# An antibody Fv against L-threonylcarbamoyladenylate synthase

## The starting interface

The starting design was an antibody Fv, with heavy (HC) and light (LC) variable domains, directed at a bacterial L-threonylcarbamoyladenylate synthase. All structures and outcomes, whether gains, losses or neutral effects, are computational predictions rather than measurements.

Target sequence: MLGDAPDPAALAEAAAVLRAGGLVAFPTETVYGLGADATNPKAVERLNQVKGRPPEKPYSLHLHQAEQMRPYVSSVPAAAATLIERFWPGPLTVVLPGKDGKTVGFRLPDHPVARAFLKACGVPVAAPSANRSGSPPPTDAQEVLAALDGAVDCLLDGGPTRFGRESTVVEVVGGRVEIRREGAISKDAILQAIG

Starting design: VH: QVQLVQSGAEVKKPGASVKVSCKASGYNLTNDLIHWVRQAPGQGLEWMGRINPNSGTTKYAPRLQDRVTMTRDTSTSTVYMELSSLRSEDTAVYYCASVYSRQQYWGQGTTVTVSS VL: DVVMTQSPLSLPVTLGQPASISCKSSQSLLLSEDLNLLNWFQQRPGQSPRRLIYQGSKRDPGVPDRFSGSGSGTDFTLKISRVEAEDVGVYYCLQKAEFPLLFGQGTRLEIK

The two are predicted to dock like this:
């Protein structure tokens, strides 16, 4: 059924797992993400260990509404605001200057399961792709299980992802715009939107 | 042919509201942000705000944010700008504008006259 | 808030001669090395505005090449190499680097 709502009981269970410091795999319109409570340092550390990833790389916080960025950013430059207004909800990750002098990535995904899960969590969710570092990002629940079985505390199965490609990542820091990754949104579309 | 077509001229009394429509033909509005710009008689251009017609997300000029509301109807490729608590200073031509395929398109303008 | 100042406000020009319009901002509009968030618009008498130049120097499709934009940071110029009768109107710059988006006051171009 197009646009059908996810099972509320499954969402509440997944949100409870996340808020207890667990790791939850969930679908987006691009690829499956592996989520941790961004406000829980132990959960984020566990996420880094499962991913096998460098801690200096910024992770993207997945949001159910853009206002959740406010505690984490020092500013939202006008170009970033334009991109957010144009492409969110959607496959855009925006990397912005954080309050601690480091950058922070943000995304508001366009997927009914992701949006409902993120709303139920009530906190920003740090969510890299749901694979081990160096492997292809997973586009269905079976690929997540093959890559991460035993490392994931909960999996929300939303079927195959619509795009099968990662989000486009745009950094807007220090008066500069840099397209870090051309994903589901083309470089040309990003530059046109900025105007 | 790509066009933005706005609703017709309006005459309003102070304190009333006006709602101006902007309909796209020849393309789907959900691919761009729609801006509203007004021009009082003999004066320059004033940016009022913008809307994403797909998501409904808005950004308003701070000077107008308490009185302006922008909405959309995706099924008809139409956006709306409503300005409330009208004053004589709101007498202006109101334009919508969008960008499509690297071109910028402007509506023909809607004259709103506020007089007692 | 970014202040946009155009000069001159009135520009009488002889047909076939060049015209130059200045736009200055109170803050840098440079986003990247060559990405200036400054647009130029033309409004002919009785018509809707039309974008001529975006990102400081890029010409919109269908805009004659006698129009050019230059400058960076805080100082921008719109040039018309040879003014034609249809160029009569008001020219506006617009900054998009900060909210709110703000236009210059306009420069009225007239034929002497």
């Amino acid at each position: 059924m197009l646009g059908d709502a996810p099972d509320p009981a499954a969402l509440a269970e997944a949100a409870a797992v996340l808020r207890a410091g667990g790791l939850v795999a969930f679908p987006t319109e691009t690829v499956y993400g592996l989520g941790a409570d961004a406000t829980n340092p132990k959960a984020v550390e566990r996420l880094n260990q499962v991913k096998g990833r460098p801690p200096e790389k910024p992770y993207s916080l997945h949001l159910h509404q853009a206002e959740q960025m406010r505690p984490y950013v020092s500013s939202v430059p006008a170009a970033a605001a334009t991109l957010i207004e144009r492409f969110w909800p959607g496959p855009l990750t925006v990397v912005l200057p954080g309050k601690d002098g480091k950058t922070v990535g943000f995304r508001l995904p366009d997927h009914p399961v992701a949006r409902a899960f993120l709303k139920a969590c009530g906190v920003p969710v740090a969510a890299p792709s749901a694979n081990r570092s160096g492997s292809p990002p997973p586009t269905d629940a079976q690929e997540v299980l093959a890559a991460l079985d035993g490392a994931v505390d909960c999996l929300l199965d939303g079927g195959p992802t619509r795009f099968g490609r990662e989000s486009t990542v745009v950094e807007v820091v220090g008066g500069r715009v840099e397209i870090r990754r051309e994903g589901a949104i083309s470089k040309d579309a990003i530059l046109q939107a900025i105007g | 042919q790509v066009q933005l077509v706005q609703s017709g001229a309006e005459v309003k009394k102070p304190g009333a509201s006006v709602k101006v429509s902007c309909k796209a033909s020849g393309y789907n509005l959900t691919n761009d942000l729609i801006h509203w710009v007004r021009q009082a008689p003999g004066q320059g251009l004033e940016w009022m705000g913008r809307i994403n017609p797909n998501s409904g997300t808005t950004k308003y000029a701070p000077r107008l944010q308490d009185r302006v509301t922008m909405t959309r109807d995706t099924s008809t490729s139409t956006v709306y700008m409503e300005l409330s608590s009208l004053r004589s200073e709101d007498t202006a031509v109101y334009y919508c504008a969008s960008v499509y395929s690297r071109q910028q398109y402007w509506g023909q303008g809607t004259t709103v006259t506020v007089s007692s | 808030d970014v202040v946009m100042t155009q000069s001159p406000l009135s520009l009488p020009v002889t047909l076939g001669q060049p015209a130059s319009i200045s736009c200055k901002s109170s803050q840098s509009l440079l986003l990247s090395e060559d990405l200036n968030l400054l647009n130029w618009f033309q409004q002919r008498p009785g018509q809707s505005p039309r974008r001529l130049i975006y990102q400081g120097s890029k010409r919109d499709p269908g805009v004659p090449d006698r129009f050019s934009g230059s400058g960076s940071g805080t100082d921008f110029t719109l040039k018309i190499s040879r003014v034609e009768a249809e160029d009569v109107g008001v020219y506006y710059c617009l900054q998009k680097a900060e909210f709110p988006l703000l236009f210059g006051q306009g420069t009225r171009l007239e034929i002497k």

Numbering is sequential along each chain, and residues without an HC or LC label belong to the target.

The HC sat against a target helix, where HC Arg50 formed a salt bridge with Glu85 and HC Leu33 rested on Glu85 and Arg86. HC Arg102 paired with Asp188 on a second helix. LC CDR1 ran alongside the strand containing Arg176 and Val177, while LC Phe99 covered Ala78 and Ala81. Each round was compared with the template, the best design up to that point.

## The target's C-terminal helix and nearby strand

Round 1 changed LC Tyr54 to Asp and was strongly disfavored by the calculation. This framework tyrosine had only grazed Gly195, the last residue of the modelled target, and the variant could not be placed reliably. So small a contact does not explain the result, though the ring may have supported neighboring loops.

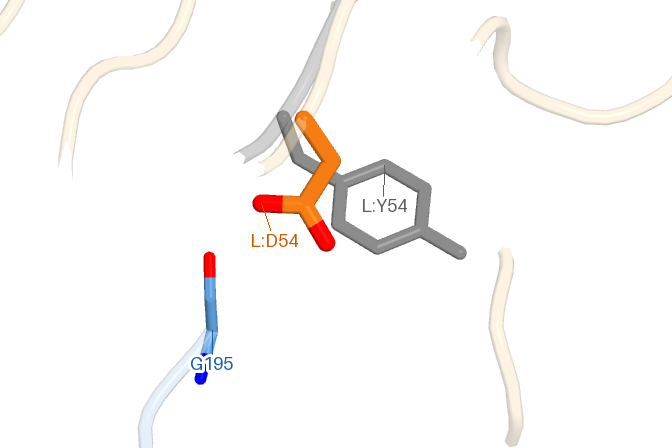
LC Tyr54 to Asp near Gly195, overlaid on the template's pose, with the old side chain gray, the new one orange and target residues blue. Dashes in these pictures mark polar contacts in a single prediction; the description keeps to bonds found in a majority of the models.

In round 2, LC Ser32 to Leu made predicted binding much weaker. The CDR1 serine had hydrogen-bonded to the Val177 backbone, and no dependable binding mode emerged without it. Leucine lacks the hydroxyl and may have been too bulky so close to the strand.

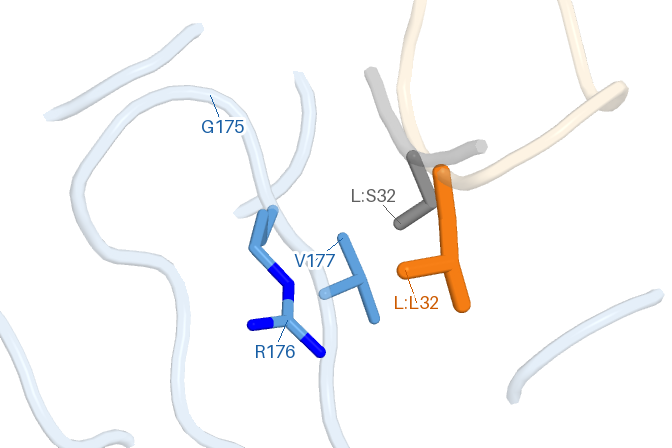
LC Ser32 to Leu beside Gly175, Arg176 and Val177, overlaid on the template's pose.

Round 3 combined HC Leu33 to Pro with LC Asn39 to Arg and ranked far lower. Both lay in CDR1 loops, the leucine against Glu85 and Arg86 and the asparagine at the margin of Gly195. The variant's orientation was uncertain, and the two effects could not be separated.

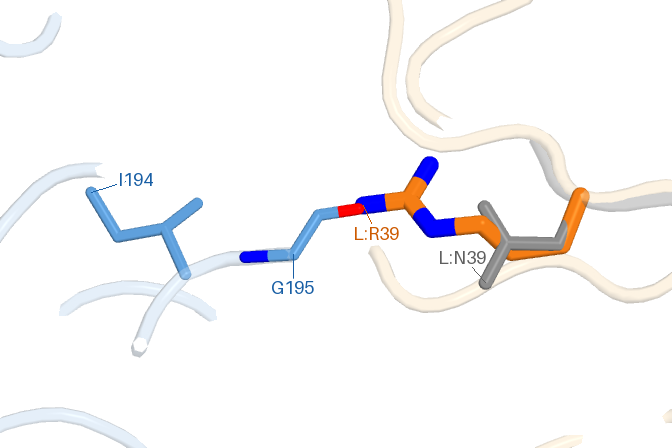
LC Asn39 to Arg near Ile194 and Gly195, overlaid on the template's pose.

HC Arg102 to Phe, in round 4, was expected to reduce affinity sharply. The CDR3 arginine had formed a salt bridge with Asp188 and leaned against Gln192. Phenylalanine cannot complement a carboxylate, which may be why no convincing complex was found.

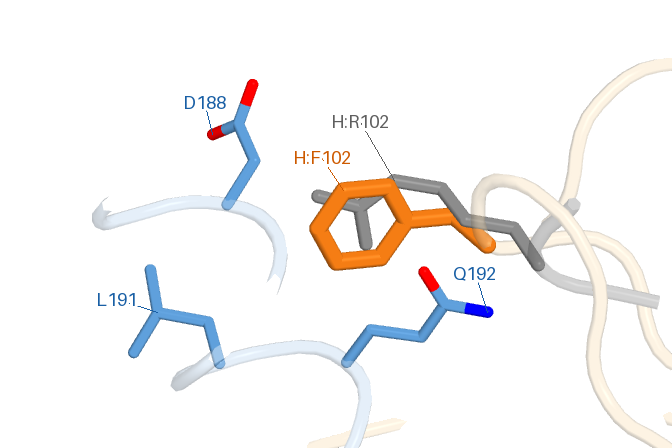
HC Arg102 to Phe with Asp188, Leu191 and Gln192.

## The CDR1 and CDR2 loops

Round 5 introduced HC Asn54 to Arg and LC Leu31 to Tyr, and the calculation favored the pair. The CDR2 asparagine had lacked a steady partner, whereas the longer, charged arginine reached Asp110 for a salt bridge and hydrogen-bonded to the Pro89 backbone. The tyrosine kept the leucine's contacts and added packing against Arg176. Elsewhere, LC Tyr54 gained a hydrogen bond to Gln192. Either edit could have contributed, and both entered the template.

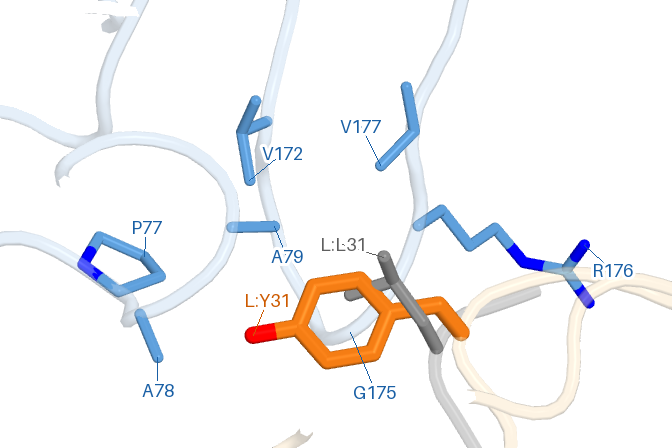
LC Leu31 to Tyr with Ala79, Gly175, Arg176 and Val177.

Round 6 tested HC Leu33 to Pro alone, and it ranked much lower, with no reliable placement. Proline probably removed the nonpolar cover over Glu85 and Arg86, and may have distorted the loop. This edit could have sufficed to cause the loss in round 3, leaving LC Asn39 to Arg unresolved.

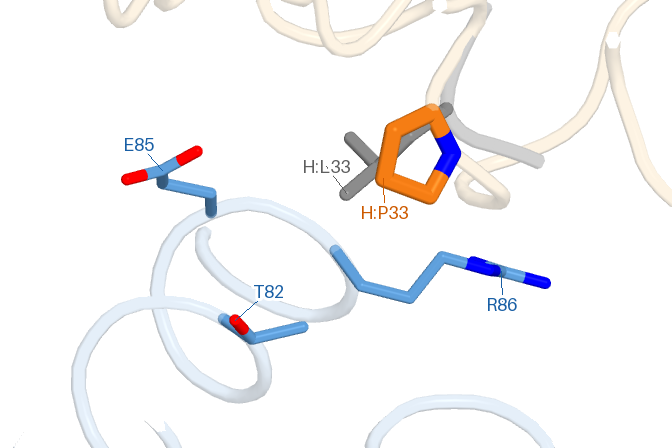
HC Leu33 to Pro beside Thr82, Glu85 and Arg86, overlaid on the template's pose.

LC Tyr31 to Asn and LC Gln55 to Arg, paired in round 7, were expected to hurt considerably. The tyrosine had covered Ala79 and the strand, while the CDR2 glutamine had hydrogen-bonded to the Leu191 backbone and lain against Gly195. The complex became ill-defined, perhaps through lost aromatic surface, crowding by the arginine, or both.

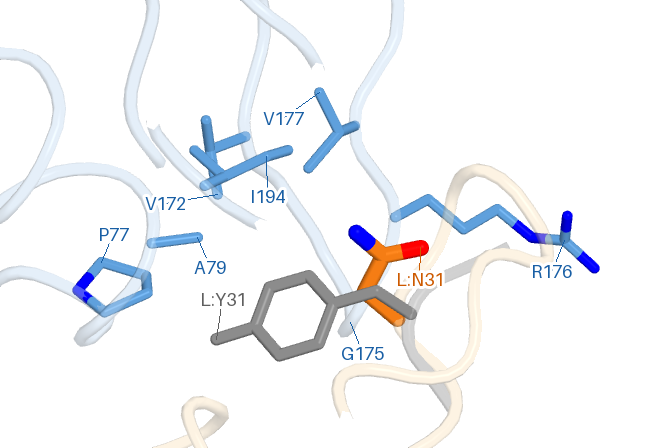
LC Tyr31 to Asn near Ala79, Arg176 and Val177, overlaid on the template's pose.

With HC Asp32 to Tyr in round 8, predicted binding was far weaker. In the template, this CDR1 aspartate formed a salt bridge with Arg86. The variant had no trustworthy pose, suggesting that a large neutral ring could not stand in for the compact negative charge.

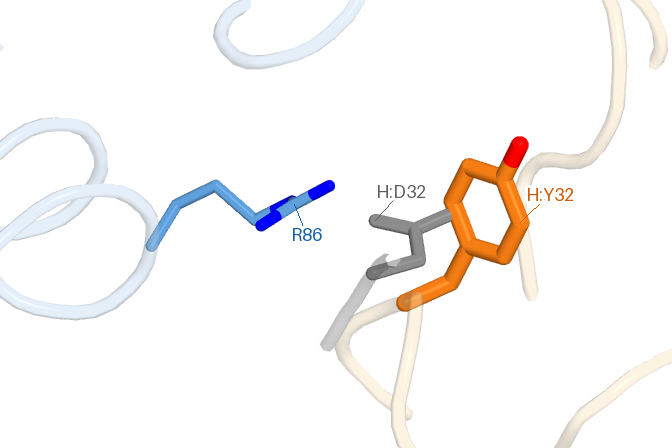
HC Asp32 to Tyr with Arg86.

Round 9 changed the adjacent HC Asn31 to Lys, which was expected to enhance affinity. Both residues hydrogen-bonded to Arg86 through their own backbone, so direct contacts did not explain the gain. HC Arg54 added a bond to the Phe87 backbone, and LC Ser32 lost its bond to Val177. That bond thus seemed dispensable, pointing toward bulk as the problem in round 2. The lysine was carried forward.

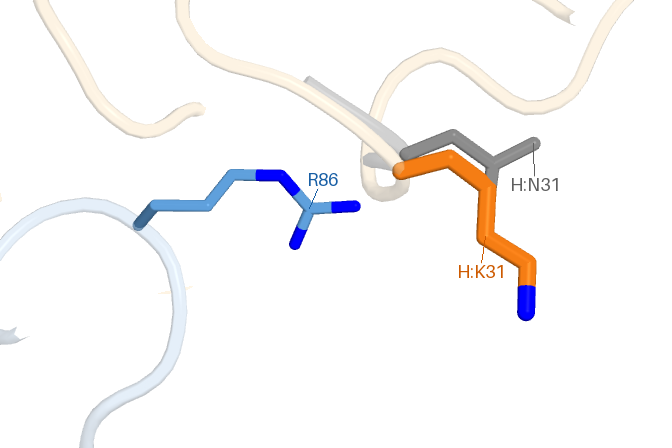
HC Asn31 to Lys with Arg86.

Round 10 reverted HC Arg54 to Asn and LC Tyr31 to Leu, and the result was heavily disfavored. The asparagine lost the links to Asp110, Phe87 and Pro89, while the leucine stayed on the strand but no longer touched Ala79. The salt bridge from HC Asp32 to Arg86 also disappeared. This supported the round 5 pair without showing which member mattered more.

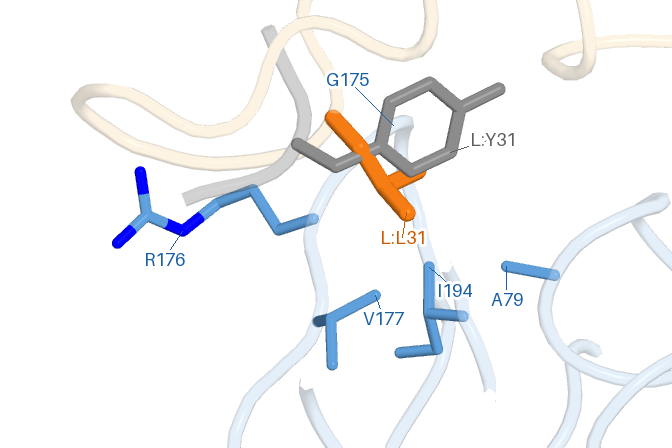
LC Tyr31 to Leu with Ala79, Arg176 and Val177.

In round 11, LC Glu33 to Asp together with LC Leu37 to Ser made predicted binding much stronger. At LC position 33, either acid only brushed Arg176. The serine exchanged the leucine's nonpolar contact with Ile194 for a hydrogen bond to its backbone, a good match for the exposed carbonyls at a helix end. LC Tyr31 shifted from Gly175 and Arg176 toward Leu191, gaining packing and a hydrogen bond, and LC Leu30 settled against Arg176. The smaller side chains may have let CDR1 reseat, although neither edit was tested alone. Both joined the template.

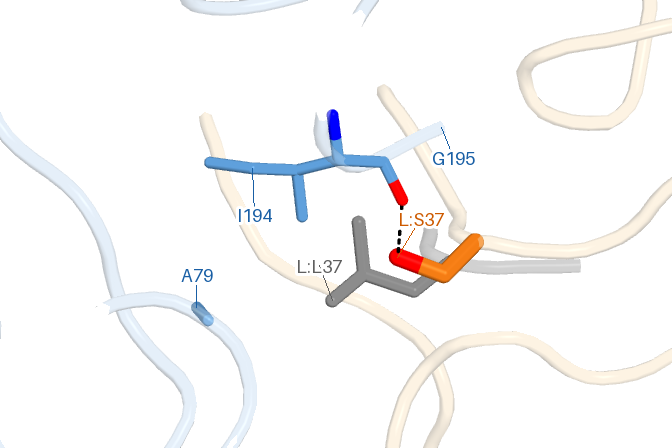
LC Leu37 to Ser with Ala79, Ile194 and Gly195.

## Contacts around Leu191 and the Pro89 loop

Round 12, LC Tyr31 to Trp with LC Gln55 to Asn, ranked lower. The tyrosine had bridged Val177 and the C-terminal helix, hydrogen-bonding to the backbones of Leu191 and Gly195. Tryptophan, larger and without a hydroxyl, lay toward Pro77, Ala79 and the strand instead. The asparagine also lost the glutamine's bond to Leu191. A new salt bridge between LC Asp33 and Arg176 apparently did not compensate.

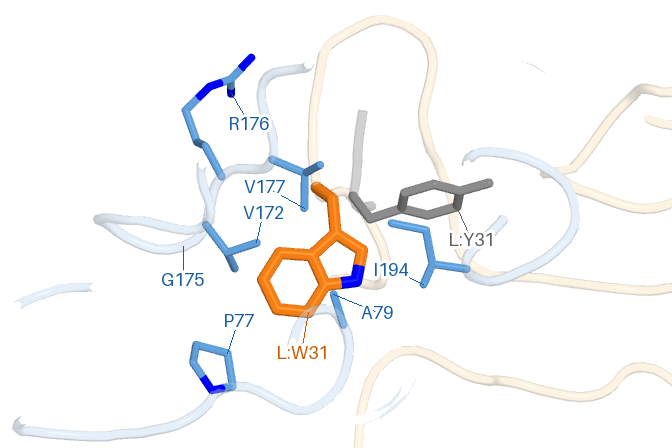
LC Tyr31 to Trp with Pro77, Ala79, Arg176 and Val177.

HC Arg54 to Val and LC Lys96 to Gln, in round 13, were expected to reduce affinity. The short, uncharged valine gave up the links to Asp110 and Pro89, although HC Lys31 picked up a bond to the Pro89 backbone. In LC CDR3, the glutamine only skimmed Gly195, where the lysine had fitted closely. Either loss could have mattered.

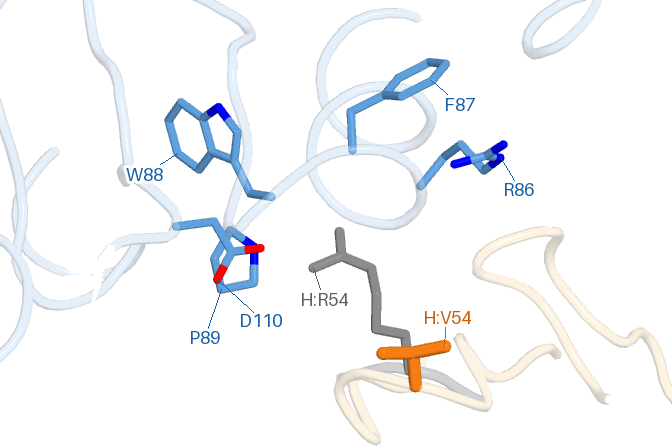
HC Arg54 to Val with Arg86, Pro89 and Asp110.

Round 14 brought LC Tyr31 to Arg and LC Leu35 to Val, a combination strongly disfavored by the calculation. Both original residues had rested against Leu191, and the variant could not be positioned with confidence. A charge beside this nonpolar patch, together with a shorter neighbor, plausibly undermined the packing.

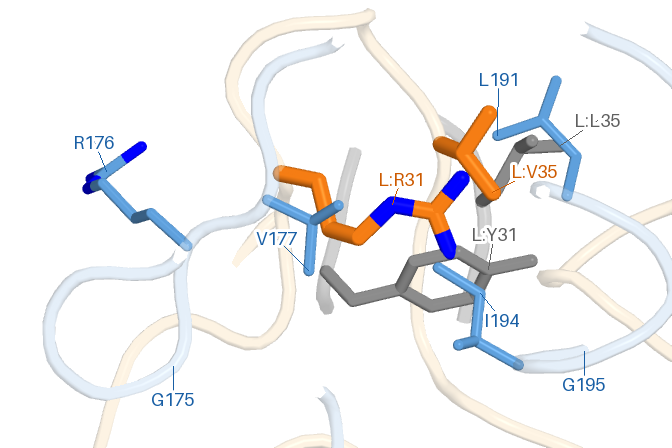
LC Tyr31 to Arg and LC Leu35 to Val with Val177, Leu191 and Ile194.

## The flanks of the two target helices

In round 15, HC Thr57 to Trp with LC Phe99 to Leu left predicted binding essentially unchanged. The CDR2 threonine had hardly reached Glu85, whereas tryptophan spread over Ile84, Trp88 and Leu108, and HC Lys59 gained a salt bridge to Glu85. The CDR3 leucine, however, gave up most of the phenylalanine's contact with Ala78 and Ala81. A gain and a loss may have cancelled, and neither edit was kept.

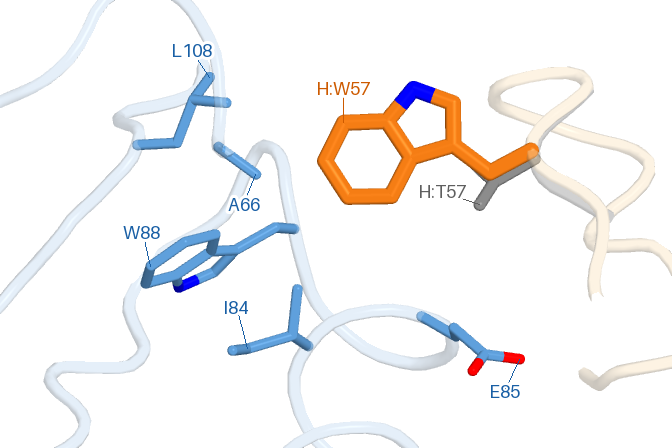
HC Thr57 to Trp with Ile84, Glu85, Trp88 and Leu108.

Round 16 tested LC Gln55 to Asn alone, and it was expected to hurt. One methylene shorter, asparagine kept the Gly195 contacts but missed the Leu191 backbone. LC Tyr31 also lost its hold on Leu191, despite a new salt bridge between LC Asp34 and Lys187. The glutamine's reach therefore seemed important, and the loss in round 12 could not be assigned to tryptophan.

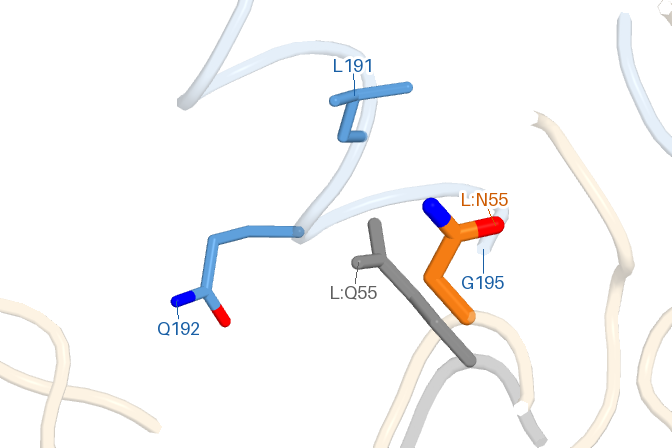
LC Gln55 to Asn with Leu191, Gln192 and Gly195.

## The final interface

The round 11 design was the best overall, ranking far higher than the start, with a confidently predicted interface. It carried HC Asn31 to Lys, HC Asn54 to Arg, LC Leu31 to Tyr, LC Glu33 to Asp and LC Leu37 to Ser.

Final design: VH: QVQLVQSGAEVKKPGASVKVSCKASGYNLTKDLIHWVRQAPGQGLEWMGRINPRSGTTKYAPRLQDRVTMTRDTSTSTVYMELSSLRSEDTAVYYCASVYSRQQYWGQGTTVTVSS VL: DVVMTQSPLSLPVTLGQPASISCKSSQSLLYSDDLNSLNWFQQRPGQSPRRLIYQGSKRDPGVPDRFSGSGSGTDFTLKISRVEAEDVGVYYCLQKAEFPLLFGQGTRLEIK

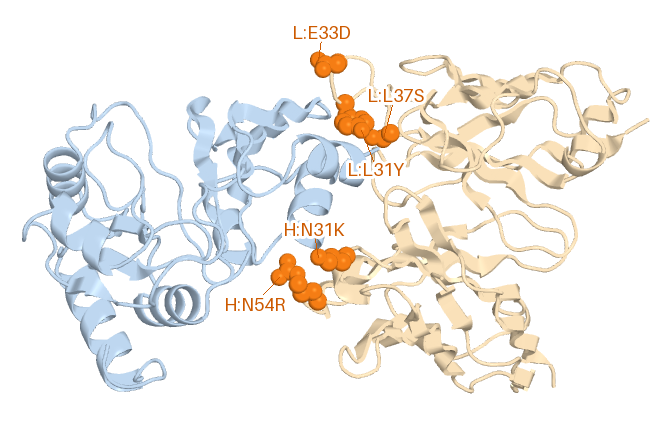
The final complex, with the target pale blue, the binder pale orange and side chains that differ from the start as orange spheres.

On the HC, the predictions favored complementary charges: Asp at HC 32 facing Arg86, and Arg at HC 54 and HC 102 facing Asp110 and Asp188. They also favored Leu at HC 33 over Arg86, and Lys at HC 31 for reasons that remained unclear. HC Arg50 paired with Glu85 in both the starting and final designs but was never varied.

On the LC, they favored nonpolar cover for Val177 and Leu191, combined with hydrogen bonds to the backbone at the end of the C-terminal helix. Tyr at LC 31 supplied both, supported by Leu at LC 35, Ser at LC 37 and Gln at LC 55. Support for LC 31, 35 and 37, as for HC 54, came only from paired edits. The clearest changes to avoid were aromatics in place of the charges at HC 32 and HC 102, proline at HC 33, a bulky leucine at LC 32, aspartate at LC 54 and a shortened amide at LC 55.